Scientist: Which surface does the binder cover on this RrF2 family transcriptional regulator?

Colleague: It starts on a largely hydrophobic patch formed by the target's N-terminus, a helix and nearby loops. All structures and binding effects here are computed, not measured.

Scientist: The target is MTMLYSNAAGYAIRALTQLALSQSESGQPSPVKELAEREKIPQHFLGKVFQTLTRAGILASTRGPHGGFALARPASQITLYEIVQAIDGTAALESCVIGLAGCSDQHPCPHHSRWKPVRDQIRNYLQGTTLEDLARALRETTQQKTRRRR
The starting binder, our first reference, is GEEEKEEAIPGVNEEPMRKIAEALIPFFEDMIKTASPKQRKLFEMMIKILEKGDYFHSLNFIFYFLRNNEEFRKILAAQ

Predicted complex (target, then binder):
């Protein structure tokens, strides 16, 4: 599921949300294999994404028998904006309506004045939403399903 | 016994999605001002989808459509 970012960023957000939930419950790092299996993401692809997220300072890796990946900062301090920025780049988040280069306040395309409010609202959403918010929402979904009657 | 079919997107805050949708409507209205009849129909359809008020699903559809639609790209390139 991707709304305002690439499929790769969407996979990153899904995996990081599960990692945040896991980490809050156990305190242990998560192996890439376990996250990939749970979210049904190809393991080699998730491995590449996690390397990118580590370089961006979102994840930290540890070696050894208790190794894997953990959030490098609290989930409440990691926004969707910085995840998307790490995977898709800043230009996709700051450019005009379909990523046309050169559109800015100094060099506006014909649609700039109407697109800017849309882009600003997308940015506000991404900047205002954290991994903790998503992990909380996911936990609530799981609890609702376990209380379902039959 | 299917009272919980609608839990696929639990806990999603509709307020940020509403704000994005409300900003998109004037954008499409502006595009209509210079649009051909075919292009106008496209933007009017997008506005109607947003006005239904299921913002999360509406926005997902609209952004997927905009990313993959050559007619929309032609509209932007022509202007």
């Amino acid at each position: 599921m991707t709304m305002l970012y690439s499929n790769a960023a969407g996979y990153a957000i899904r995996a990081l949300t599960q990692l945040a939930l896991s980490q809050s419950e156990s305190g242990q790092p998560s192996p890439v294999k376990e996250l990939a299996e749970r979210e049904k993401i190809p393991q080699h692809f998730l491995g590449k994404v996690f390397q990118t997220l580590t370089r961006a300072g979102i994840l930290a890796s540890t070696r050894g028998p208790h190794g894997g990946f953990a959030l490098a900062r609290p989930a409440s301090q990691i926004t969707l904006y910085e995840i998307v920025q790490a995977i898709d780049g800043t230009a996709a988040l700051e450019s005009c309506v379909i990523g046309l280069a050169g559109c800015s306040d100094q060099h506006p395309c014909p649609h700039h004045s109407r697109w800017k409010p849309v882009r600003d609202q997308i940015r506000n959403y991404l900047q205002g939403t954290t991994l903790e918010d998503l992990a909380r929402a996911l936990r609530e979904t799981t609890q609702q399903k376990t209380r379902r009657r039959r | 016994g299917e009272e919980e079919k609608e839990e696929a997107i639990p806990g999603v805050n509709e307020e940020p999605m509403r704000k994005i949708a409300e900003a998109l409507i004037p954008f499409f209205e502006d595009m209509i001002k210079t649009a051909s009849p075919k292009q106008r129909k496209l933007f009017e359809m997008m506005i109607k989808i947003l006005e239904k008020g299921d913002y999360f699903h509406s926005l997902n559809f609209i952004f997927y459509f905009l990313r993959n639609n050559e007619e929309f790209r032609k509209i932007l390139a022509a202007q």

What happens with methionine in place of the binder's Glu6, which has no stable contact?

Colleague: The predicted effect is neutral. The pose shifts, but methionine finds no partner either.

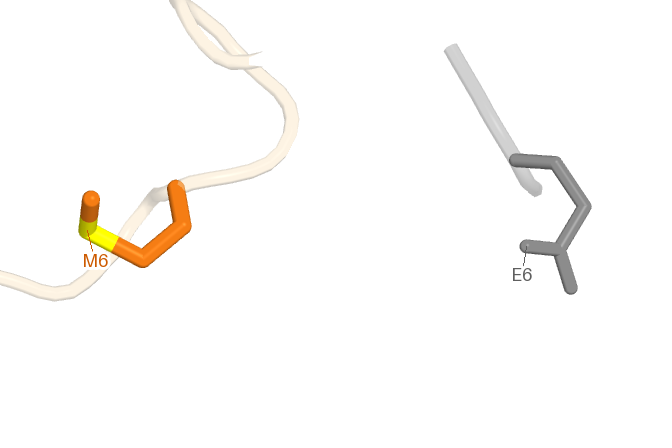
Methionine in place of Glu6, with no target residue nearby; close-ups show old side chains gray, new ones orange and target residues blue. Here and below, any dashes link polar atoms that lie close in one sampled model; some don't hold up in repeat predictions, and the text doesn't count them.

Scientist: Next come threonine in place of Pro10, tryptophan in place of Asn60 and tryptophan in place of Phe63. Pro10 is free, Asn60 touches target Met3, and Phe63 touches target Leu4 and Ile122.

Colleague: Their predicted effect is negative. The binder docks differently, with Trp60 against target Ala9 and Trp63 against target Leu93. The larger rings may not fit the original site.

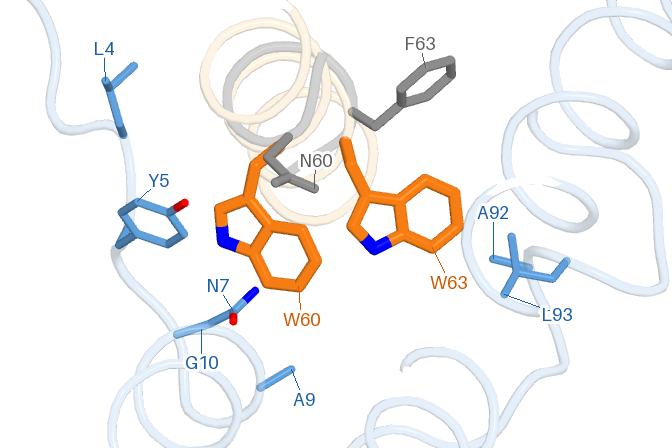
Tryptophans in place of Asn60 and Phe63, with target Ala9, Ala92 and Leu93.

Scientist: And valine in place of Met17, tyrosine in place of Pro26 and methionine in place of Phe63? Met17 rests on target Met3 and Tyr125, while Pro26 grazes target Arg114.

Colleague: Here the predicted effect is negative. Met63 keeps the old partners, Tyr26 has none, and Val17 loses target Met3. Reduced packing may contribute, but no mutation is isolated.

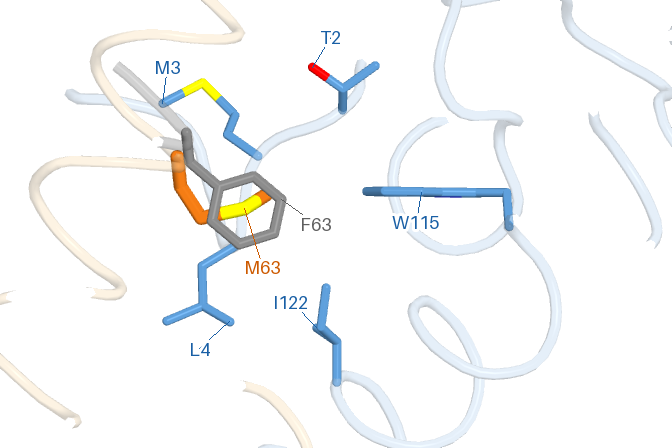
Methionine in place of Phe63, with target Leu4 and Ile122.

Scientist: What about glutamate in place of Pro26, tyrosine in place of Phe27 and tyrosine in place of Phe63? Phe27 lies against target Val97, Arg114 and Trp115.

Colleague: The predicted effect is strongly negative, and no reliable pose emerges. Adding hydroxyls to rings in greasy surroundings could be costly.

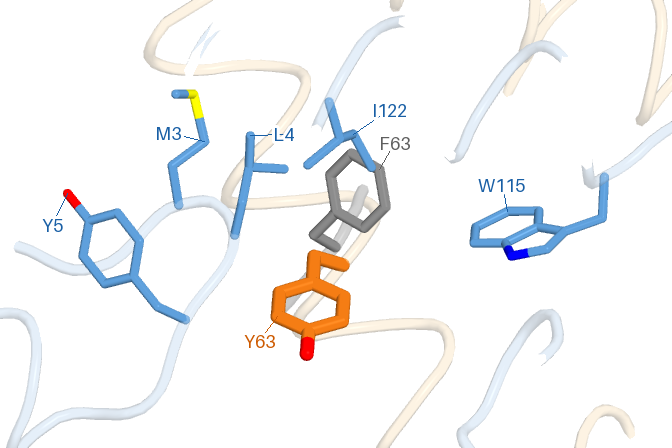
Tyrosine in place of Phe63, with target Leu4, Trp115 and Ile122.

Scientist: Take tyrosine in place of Phe56, which touches target Met1.

Colleague: That step's predicted effect is neutral. The contact disappears, suggesting it matters little.

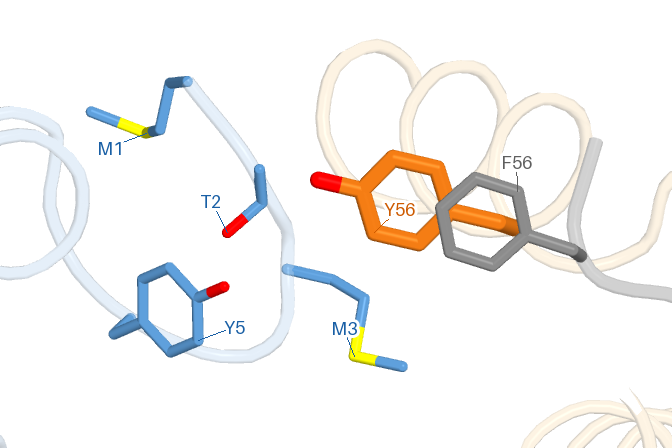
Tyrosine in place of Phe56, with target Met1 and Met3.

Scientist: How does valine fare in place of Glu7, which has no lasting contact?

Colleague: Its predicted effect is negative. Valine makes no steady contact either, though the pose shifts. The contacts offer no clear explanation.

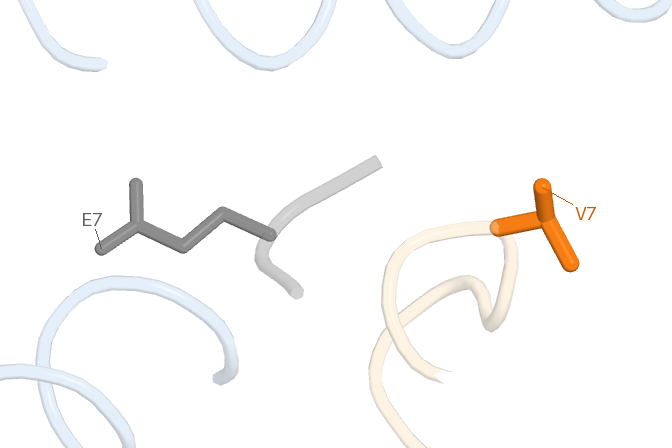
Valine in place of Glu7, with no target residue nearby.

Scientist: Consider glycine in place of Pro16, lysine in place of Arg67 and arginine in place of Phe72. On the target, Pro16 touches Tyr125, Arg67 hydrogen-bonds to the Met3 and Tyr5 backbone, and Phe72 touches Ile98.

Colleague: Overall, the predicted effect is neutral. Gly16 only brushes target Tyr125, Lys67 forms a salt bridge with target Asp88, and Arg72 bonds to target Val97's backbone. Gains may offset losses.

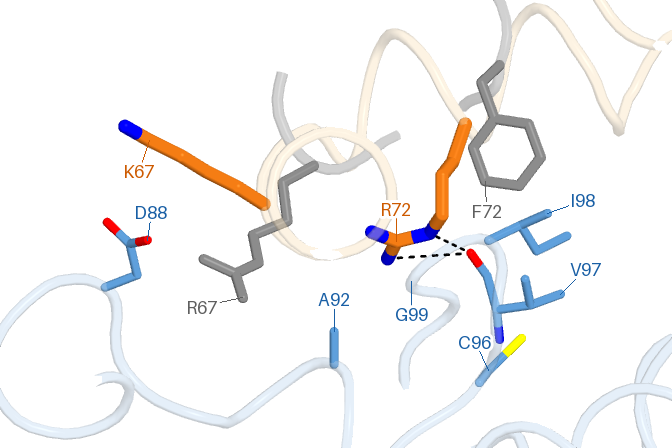
Lysine in place of Arg67 and arginine in place of Phe72, with target Asp88 and Val97.

Scientist: And aspartate in place of Glu4, which has no steady partner?

Colleague: The predicted effect is neutral. The shorter acid also stays unpaired.

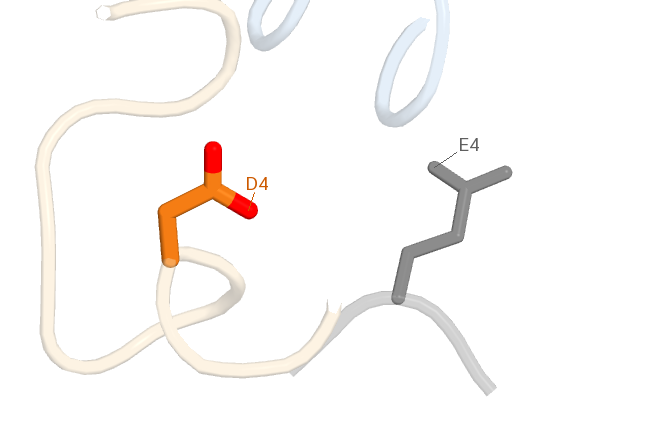
Aspartate in place of Glu4, with no target residue nearby.

Scientist: Now histidine in place of Met31, valine in place of Phe63 and leucine in place of Arg67. Met31 leans on target His111.

Colleague: A strongly negative effect is predicted, with no trustworthy pose. Valine is much smaller than phenylalanine and leucine cannot make arginine's hydrogen bonds, so several anchors may fail together.

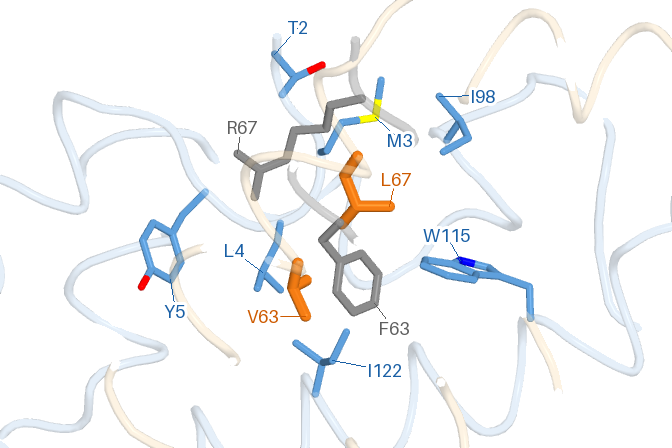
Valine in place of Phe63 and leucine in place of Arg67, with target Met3, Leu4 and Tyr5.

Scientist: What of phenylalanine in place of the uncontacted Pro10?

Colleague: The predicted effect is positive, and this becomes the reference. Phe10 packs against target Met3. The pose shifts and the binder's first helix engages: Glu4 pairs with target Lys145, Glu6 with target Arg14, and Lys5 touches target Leu138. The ring probably anchors that helix, and removing proline may steady it.

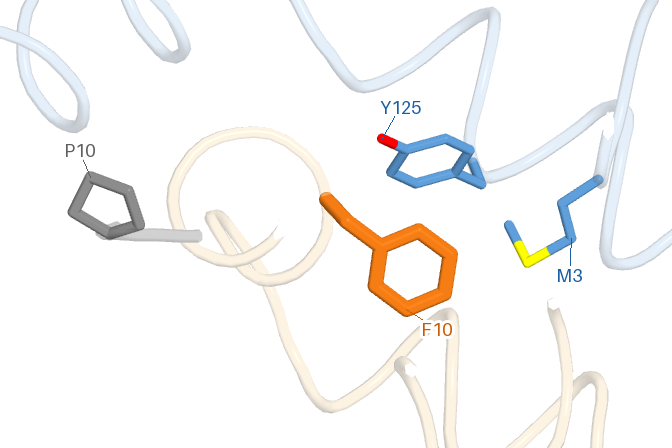
Phenylalanine in place of Pro10, with target Met3 and Tyr125.

Scientist: From there, try tryptophan in place of Phe10, methionine in place of Lys19 and serine in place of Asp30. Lys19 touches target Gln121; Asp30 bonds to target His111 and touches target Arg114.

Colleague: Together, their predicted effect is neutral. Trp10 reaches target Met3 and Leu4, Met19 keeps its partner, and Ser30 loses the hydrogen bond. Position 10 seems to accept either ring.

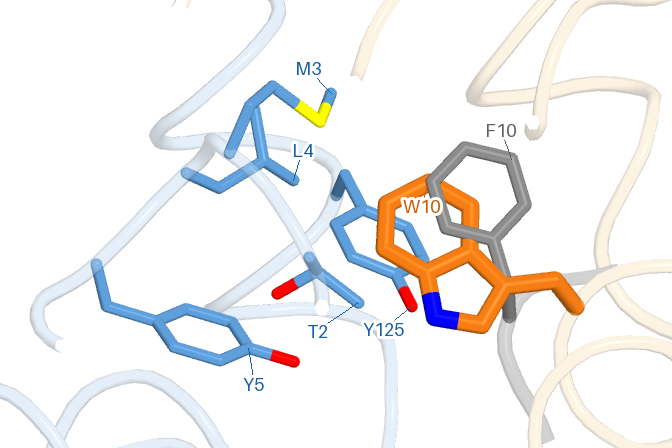
Tryptophan in place of Phe10, with target Met3 and Leu4.

Scientist: What about tyrosine in place of Phe63 alone? That ring now touches target Met3, Leu4 and Ile122.

Colleague: The predicted effect is negative. Tyr63 meets target Thr2 and Met3 but leaves Leu4 and Ile122, and the binder's Phe10 loses its contact. The hydroxyl probably suits this hydrophobic pocket poorly.

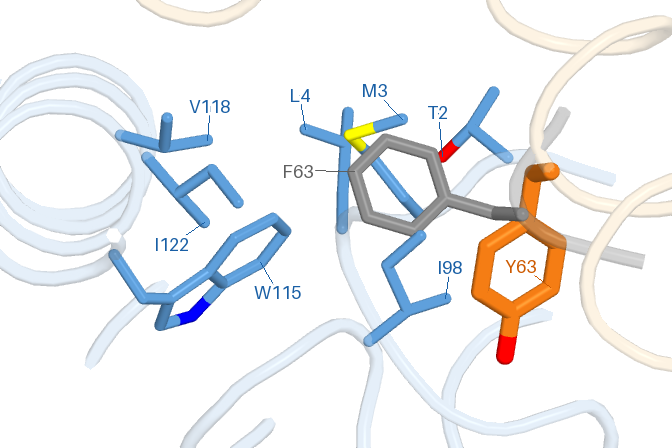
Tyrosine in place of Phe63, with target Thr2, Met3, Leu4 and Ile122.

Scientist: And leucine in place of Ile9, which sits against target Thr17 and Leu134?

Colleague: A neutral effect is predicted. Leucine keeps only Leu134, which apparently suffices.

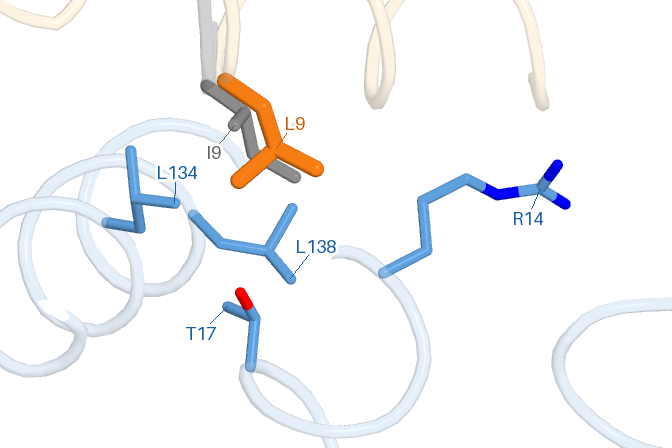
Leucine in place of Ile9, with target Thr17 and Leu134.

Scientist: Next are glutamate in place of Lys5, alanine in place of Val12 and glycine in place of Pro16. On the target, Lys5 touches Leu138, Val12 touches Asp133, Leu134 and Ala137, and Pro16 touches Tyr125.

Colleague: The predicted effect is positive, giving a new reference. Glu5 keeps target Leu138 and hydrogen-bonds to target Gln18, despite nearby Glu39's like charge. Ala12 gives up target Ala137, Gly16 skims target Tyr125, and the binder's Asn13 reaches target Thr129. Smaller side chains may let the helix settle, but the credit cannot be divided.

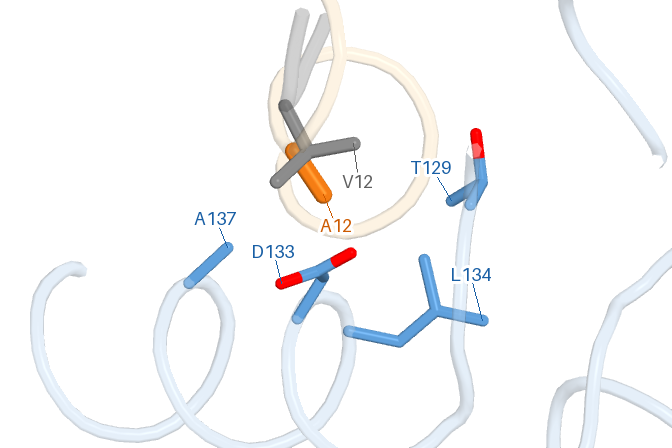
Alanine in place of Val12, with target Asp133, Leu134 and Ala137.

Scientist: How about leucine in place of Ile9 here, where isoleucine also touches target Arg14?

Colleague: Again the predicted effect is neutral. Leucine holds target Thr17 and Leu134 but loses Arg14. Either hydrophobic shape seems adequate.

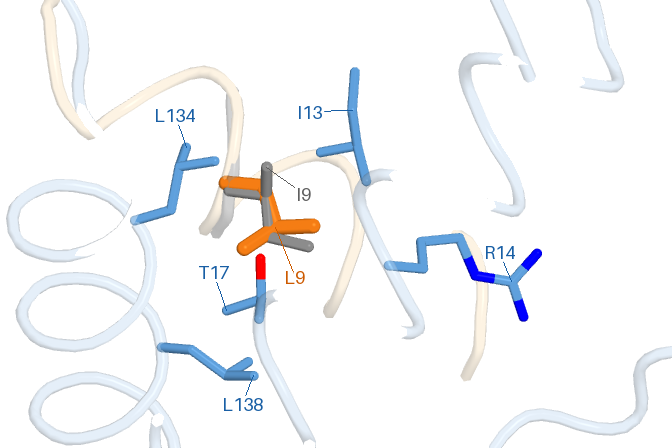
Leucine in place of Ile9, with target Arg14, Thr17 and Leu134.

Scientist: And leucine in place of Met17, which spans target Met3 and Tyr125?

Colleague: This mutation's predicted effect is neutral. Only Tyr125 remains in contact, so reaching Met3 from here looks dispensable.

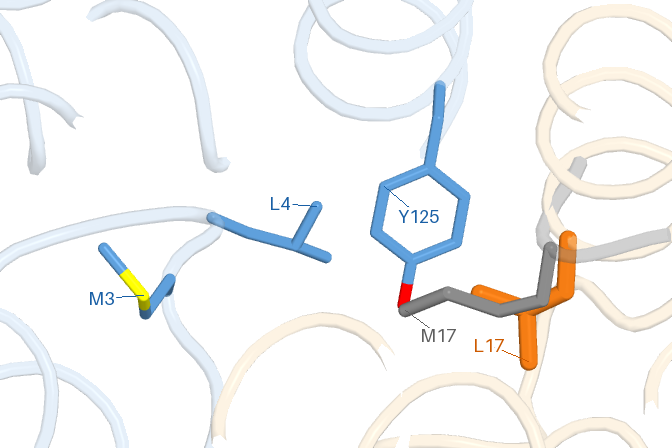
Leucine in place of Met17, with target Met3 and Tyr125.

Scientist: Take tryptophan in place of Glu6, methionine in place of Gly16 and histidine in place of Gln79. Glu6 touches target Arg14, Gly16 skims target Tyr125, and Gln79 touches target His111.

Colleague: The predicted effect is strongly negative. Trp6 spreads over target Arg14, Thr17, Gln18 and Glu39, Met16 packs against target Tyr125, and His79 adds target Cys109 and Pro110. Yet the pose shifts, and the binder's Glu4 and Glu5 lose their salt bridge and hydrogen bond. Added bulk may displace the first helix.

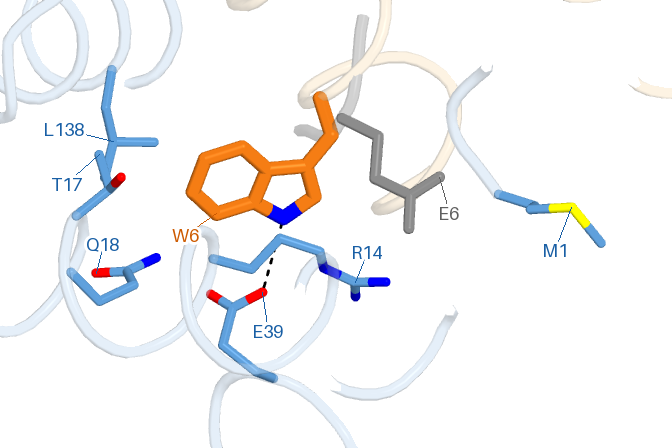
Tryptophan in place of Glu6, with target Arg14, Gln18 and Glu39.

Scientist: What about valine in place of Glu5, aspartate in place of Met31 and histidine in place of Ile75? Glu5 bonds to target Gln18, Met31 rests on target His111, and Ile75 grazes that histidine.

Colleague: For this step, the predicted effect is negative. Val5 packs without the hydrogen bond, Asp31 trades target His111 for a salt bridge with target Arg114, and His75 has no steady partner. The new charge pair may not repay those losses.

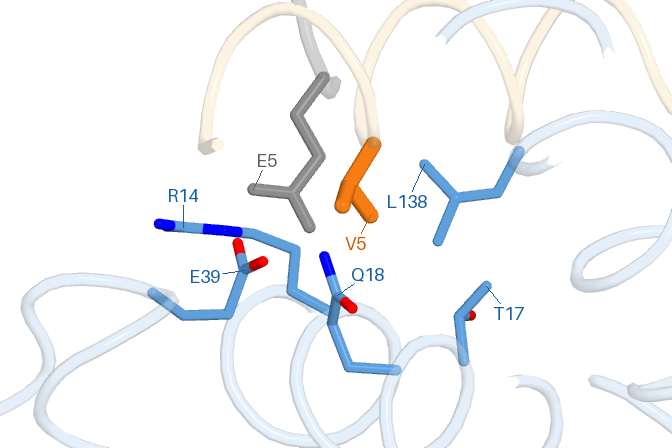
Valine in place of Glu5, with target Arg14, Gln18 and Leu138.

Scientist: Which design is best overall?

Colleague: The one carrying Glu5, Phe10, Ala12 and Gly16. Its predicted effect relative to the start is strongly positive, with a confidently modelled interface.

Its sequence is GEEEEEEAIFGANEEGMRKIAEALIPFFEDMIKTASPKQRKLFEMMIKILEKGDYFHSLNFIFYFLRNNEEFRKILAAQ

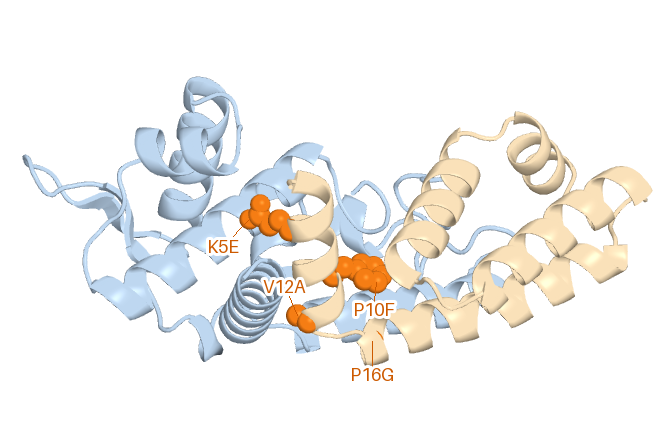
The final complex, with the target pale blue, the binder pale orange and mutated side chains as orange spheres.

Scientist: So what does this target want from a binder?

Colleague: The predictions favor a hydrophobic core: the binder's Phe63 against target Met3, Trp115 and Ile122, Phe27 against target Val97 and Trp115, and Ile20 and Leu24 along the target helix bearing Val118 and Ile122. Met31 covers target His111, and Arg67 bonds to the target's N-terminal backbone.

They also favor an engaged first helix, with an aromatic ring at binder position 10, isoleucine or leucine at 9, and glutamates facing target Arg14, Gln18 and Lys145. Small residues at 12 and 16 look suitable, though that evidence comes from combined mutations.

They disfavor tyrosine at 63, and every step replacing Phe63 or Met31 has a negative predicted effect, usually alongside other mutations. Bulk added merely to gain contacts also looks best avoided.